# Designing a minibinder against an HPt domain

The target is an HPt (histidine-containing phosphotransfer) domain-containing protein from Pseudomonadota.

Target sequence: MSDPVLNLDKLNAWRQMDPEGGAGFIKKLITIYLSSAPAFQIRIEHAIQAADSDALVRAAHTFKSSASNIGAELLADICRQLEEYGDKNQLSEATELLVEMQNESQRVITALKELLEEC

Starting binder sequence: SEDEEEELDAQQLEFFLLILGLLIRYAKKIDPELIEEIIKAVEKEIGKYPSFEENAKEKDGMDNLISIALKIIEENQ

All structures and binding outcomes here are computational estimates, and none has been measured.

## 1. D3S and L70K

Together, the binder changes D3S and L70K are strongly disfavored by the calculation. D3 has no stable partner, while L70, on helix 4, grazes the target's M17. Lysine may suit that nonpolar neighbor poorly, but the variant cannot be placed reliably and either change could be responsible. The starting design remains the incumbent.

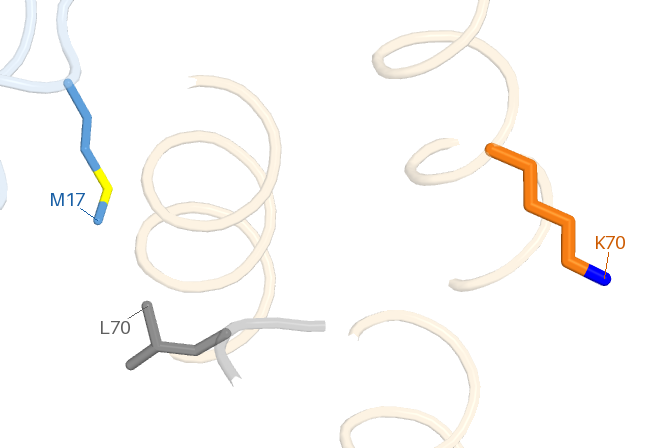
L70K beside target M17, overlaid on the incumbent's pose, with the old side chain gray, the new one orange and target residues blue. Throughout, dashed lines are the polar contacts of just the one model drawn; the description keeps to bonds found in a majority of the models.

## 2. D60H and D63N

D60H with D63N is predicted to weaken binding greatly. On helix 4, D60 lies beside the target's H61 and K64, and D63 hydrogen-bonds to its S65. No convincing complex emerges, perhaps because both negative charges are lost near a basic patch.

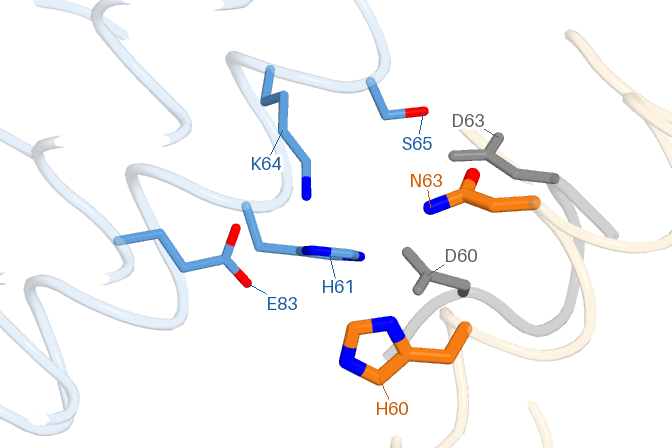
D60H and D63N overlaid on the incumbent's pose, near target H61, K64, S65 and E83.

## 3. Q11E and K59P

The variant carrying Q11E and K59P is far inferior by the score. Q11 rests against the target's S36, while K59, in a loop, contacts target H61 and forms salt bridges with E83 and D87. Proline cannot keep those bridges, and glutamate adds negative charge, but the uncertain pose leaves the cause open.

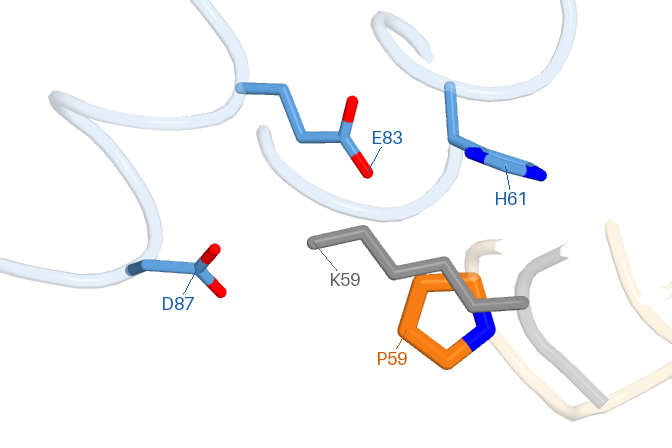
K59P overlaid on the incumbent's pose, near target H61, E83 and D87.

## 4. F15M and L23R

F15M and L23R are predicted to diminish binding. F15 nestles among the target's L29, I32, Y33 and S66, and L23 skirts its W14 and M17. The variant has no dependable pose; losing an aromatic ring or bringing charge to this largely hydrophobic surface could each be costly.

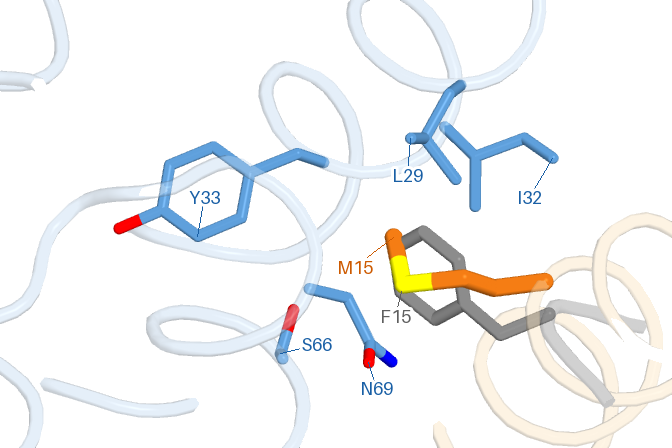
F15M among target L29, I32, Y33, S66 and N69.

## 5. Q11K and K59P

The calculation favors Q11K with K59P, making this the new incumbent. K11 reaches the target's S35 as well as S36. P59 gives up the salt bridges but still leans on target H61 and keeps the backbone hydrogen bond to it. Elsewhere, binder D9 pairs with target R43, while binder F15 and L22 reach target N69 and W14, respectively.

Only position 11 distinguishes this from variant 3, so lysine is clearly preferred to glutamate there, possibly because its longer chain lies better along the target helix. Whether proline helps or is merely tolerated is unresolved.

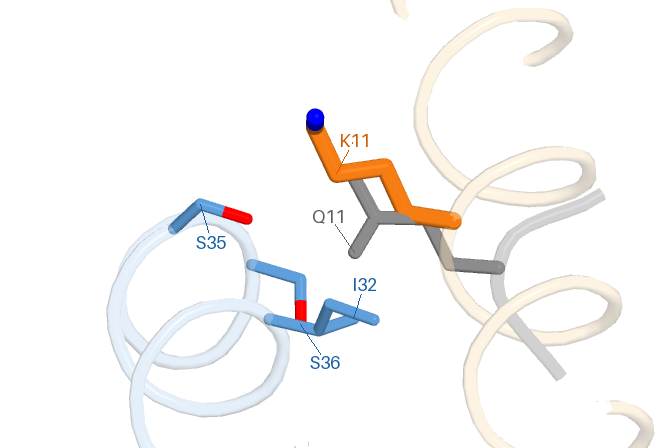
Q11K beside target I32, S35 and S36.

## 6. K11M and E14T

Combining K11M with E14T is predicted to destabilize the complex severely. K11 lies along the target's S35 and S36, and E14 against its I32. Methionine removes a polar tip, and threonine is short and less comfortable in a helix. Either might explain why the binder finds no clear placement.

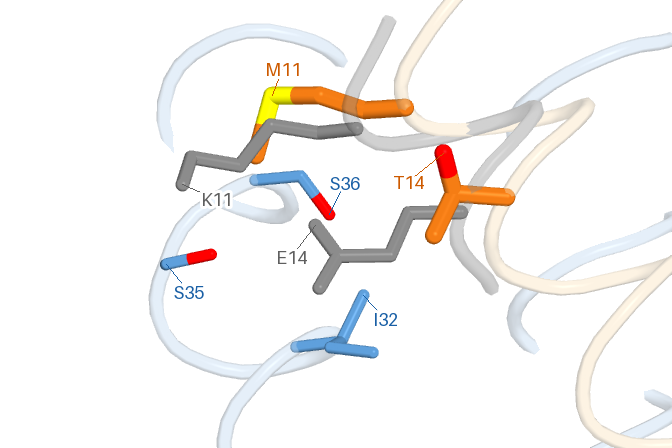
K11M and E14T near target I32, S35 and S36.

## 7. F16N

F16N is superior by the score and is carried forward. The phenylalanine has no consistent target contact, and asparagine only brushes the target's N69. The benefit may come from replacing an unused hydrophobic ring with a small polar group at the interface rim.

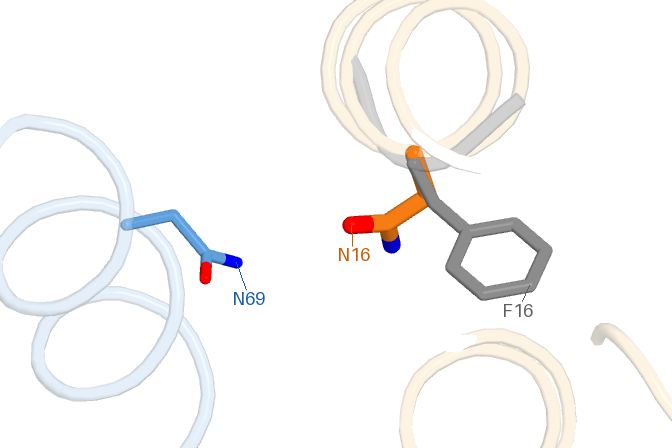
F16N beside target N69.

## 8. I19W

The calculation heavily disfavors I19W. Isoleucine fits between the target's W14, L29 and N69, whereas the tryptophan variant cannot be positioned with confidence. The likely reading is that this space cannot accommodate an indole ring.

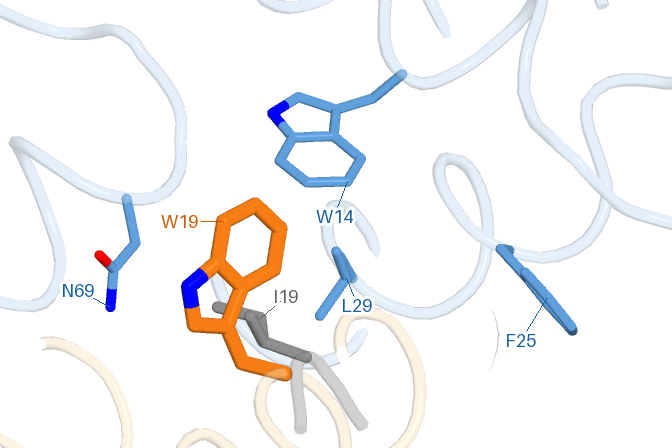
I19W among target W14, F25, L29 and N69.

## 9. E14K and Y26R

E14K and Y26R are predicted to strengthen binding, and both join the incumbent. K14 still touches the target's I32 and R26 its M17, presumably through their aliphatic stems. Binder R25 gains a salt bridge with target D18, which binder L22 now also touches. Binder E5 adds a backbone hydrogen bond to target R43, while binder L23 leaves M17. Added positive charge may suit the acidic target loop, though neither change is tested alone.

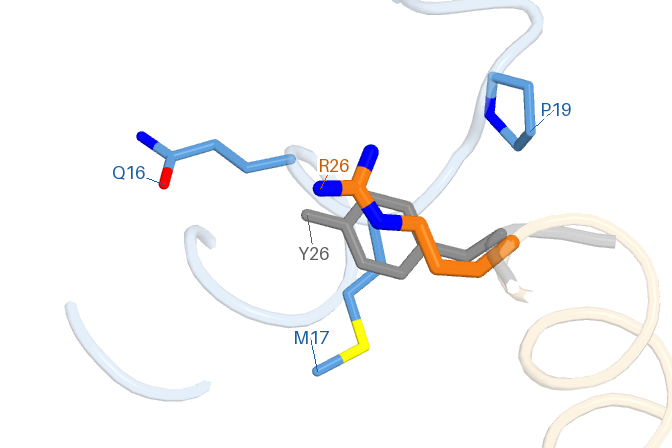
Y26R near target Q16, M17 and P19.

## 10. L70K

On its own, L70K is predicted to weaken binding. Leucine now sits against the target's M17, and lysine abandons that contact. Binder L23 returns to M17, but binder P59 loses target R58. The methionine seems better served by a nonpolar partner on helix 4.

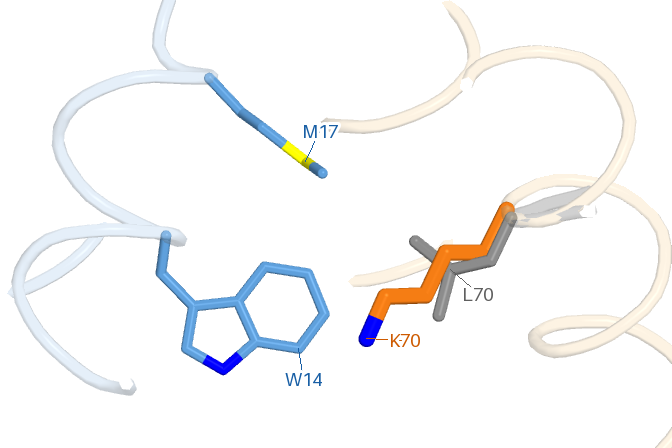
L70K near target W14 and M17.

## 11. E5Q and L8M

With E5Q and L8M, the design is far inferior by the score. E5 forms a salt bridge with the target's R43, and L8 fits among its S36, A39, F40 and R43. Glutamine lacks the charge and methionine the compact branched shape, but without a trustworthy pose their effects cannot be separated.

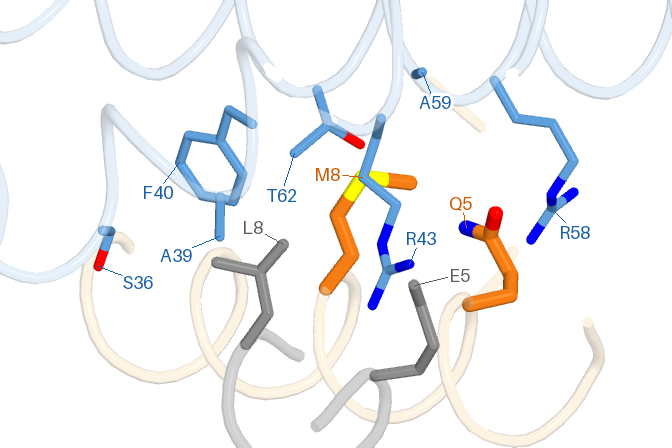
E5Q and L8M with nearby target residues, including S36, A39, F40 and R43.

## 12. I30K

I30K is disfavored by the calculation. Neither side chain steadily touches the target. Binder K29 gains a hydrogen bond to the backbone of target P19, and binder P59 loses target R58. These shifts explain little; the isoleucine may support the binder's own fold.

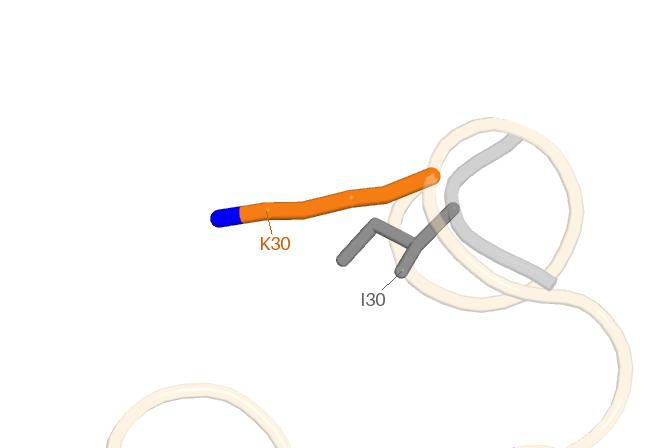
I30K, with no target residue close enough to draw.

## 13. I35G

I35G is predicted to destabilize the complex. This helix 2 position has no lasting target contact before or after, yet binder L18 loses target K28, and binder L22 loses target W14 and D18. Glycine plausibly loosens the scaffold behind the binding helix.

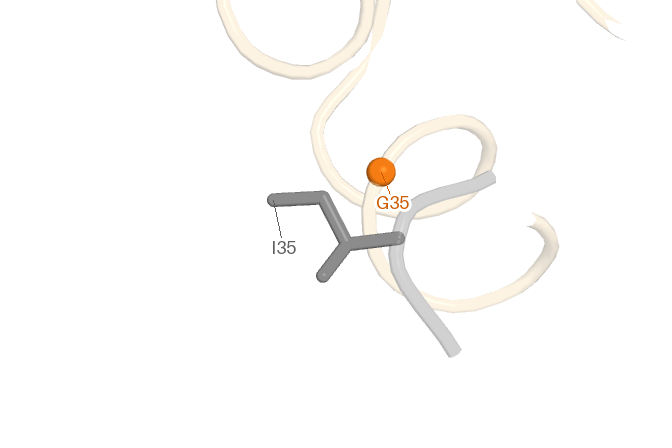
I35G, with no target residue near enough to appear.

## 14. L22N

L22N is predicted to diminish binding sharply. Leucine spans the target's W14, M17, D18 and F25; asparagine retains only M17 and F25, and the salt bridge from binder R25 to target D18 disappears. Binder L23 moves against W14 and M17, but evidently cannot compensate for a polar amide in this mostly hydrophobic pocket.

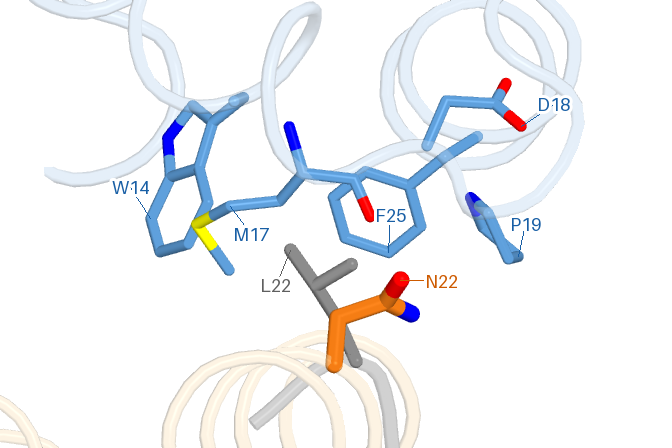
L22N among target W14, M17, D18, P19 and F25.

## 15. E5W

By the score, E5W is greatly inferior. Tryptophan spreads over the target's R43, R58 and A59, but forfeits the salt bridge and backbone hydrogen bond to R43. Binder D9 also switches from R43 to R58. Charge pairing at R43 appears to matter more than covering extra surface.

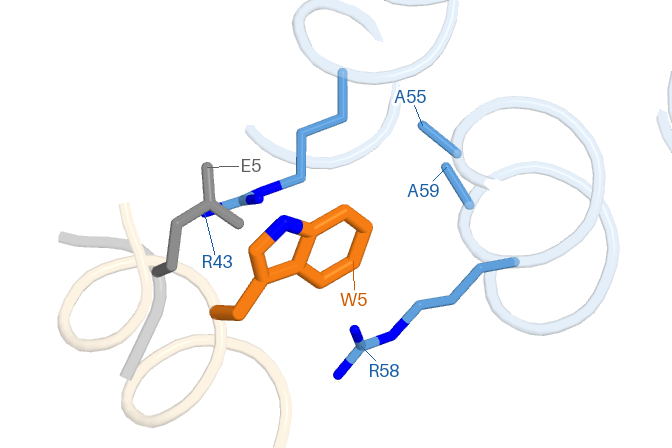
E5W near target R43, A55, R58 and A59.

## 16. D9Q and P59K

D9Q with the reversion P59K is strongly disfavored by the calculation. K59 recovers a salt bridge with the target's E83, but Q9 loses target R43. Binder E5's backbone bond to R43 and binder R25's bridge to target D18 also go. This fits a need for acidic partners at R43, although the reversion may share the blame.

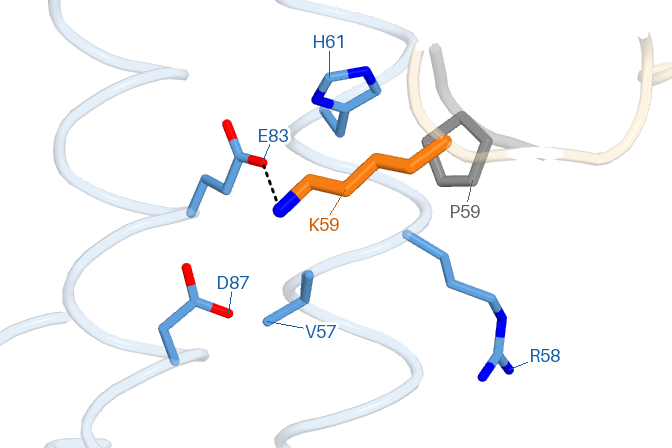
P59K near target V57, R58, H61, E83 and D87.

## 17. L8E and F15L

L8E and F15L are predicted to weaken binding drastically. Glutamate brings charge to where L8 meets the target's A39 and F40, and leucine offers less surface than F15 to its L29, I32 and Y33. No reliable arrangement emerges, plausibly because both hydrophobic anchors are compromised.

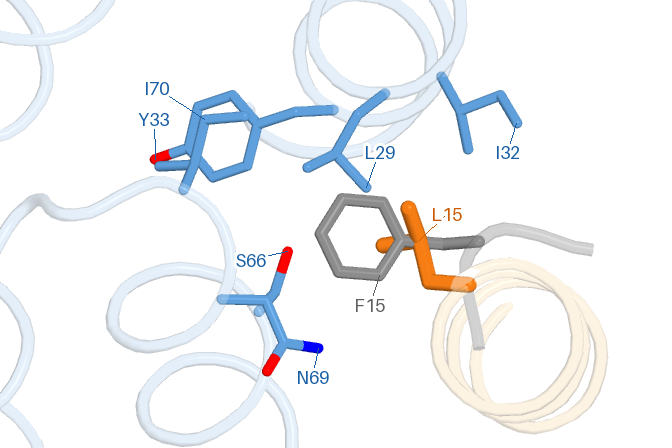
F15L among target L29, I32, Y33, S66, N69 and I70.

## 18. L22N and R26Y

Pairing L22N with the reversion R26Y is inferior by the score. N22 hydrogen-bonds to the backbone of the target's M17 and touches its F25, but loses W14 and D18. Y26, like arginine, rests on M17. The penalty is milder than for L22N alone, suggesting that tyrosine helps accommodate the amide without making up for leucine.

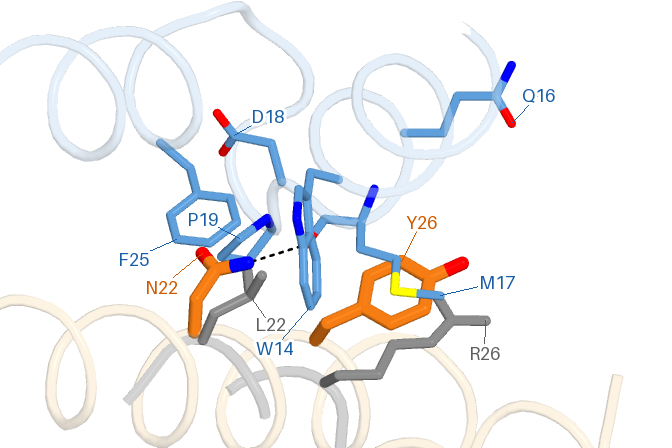
L22N and R26Y with nearby target residues, including W14, M17, D18 and F25.

## 19. L22M

L22M is predicted to destabilize the complex substantially. Methionine keeps the target's W14, M17 and F25 but loses D18, and binder R25 shifts its salt bridge from target D18 to E20. Hydrophobicity alone seems insufficient here; leucine's branched shape may help position the neighboring target loop.

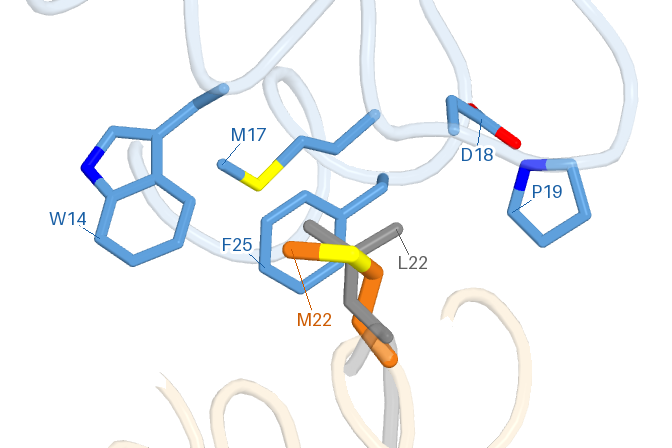
L22M among target W14, M17, D18, P19 and F25.

## The final design and what the target wants

The best design is variant 9, which carries Q11K, E14K, F16N, Y26R and K59P and is far superior to the start by the score.

Final binder sequence: SEDEEEELDAKQLKFNLLILGLLIRRAKKIDPELIEEIIKAVEKEIGKYPSFEENAKEPDGMDNLISIALKIIEENQ

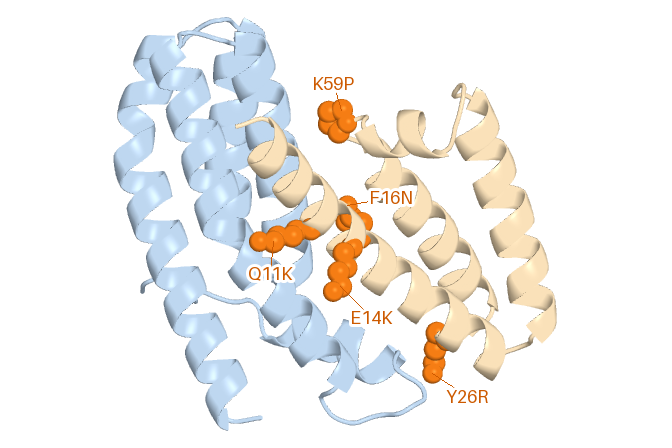
The final complex, with the target pale blue, the binder pale orange and side chains that differ from the start as orange spheres.

The predictions favor a closely fitted hydrophobic stripe along binder helix 1. L8 meets the target's A39 and F40; an aromatic F15 meets its L29, I32 and Y33; and branched I19 and L22 fit around its W14. The evidence is most direct at 19, where tryptophan is disfavored, and at 22, where neither asparagine nor methionine matches leucine.

Complementary charges flank that stripe in the model, with acidic binder E5 and D9 facing target R43, and basic binder R25 facing target D18. On the binder's rim, the calculation favors lysine over glutamate at 11, a small polar residue at 16, and K14 and R26 as a pair. Beyond helix 1, binder P59 and D60 engage target H61, binder D63 hydrogen-bonds to target S65, and a nonpolar binder L70 covers target M17.

The predictions argue against reshaping or adding polarity to the hydrophobic anchors, and against removing the acids facing target R43. They also favor keeping binder I30 and I35, which seem to support the interface without touching the target.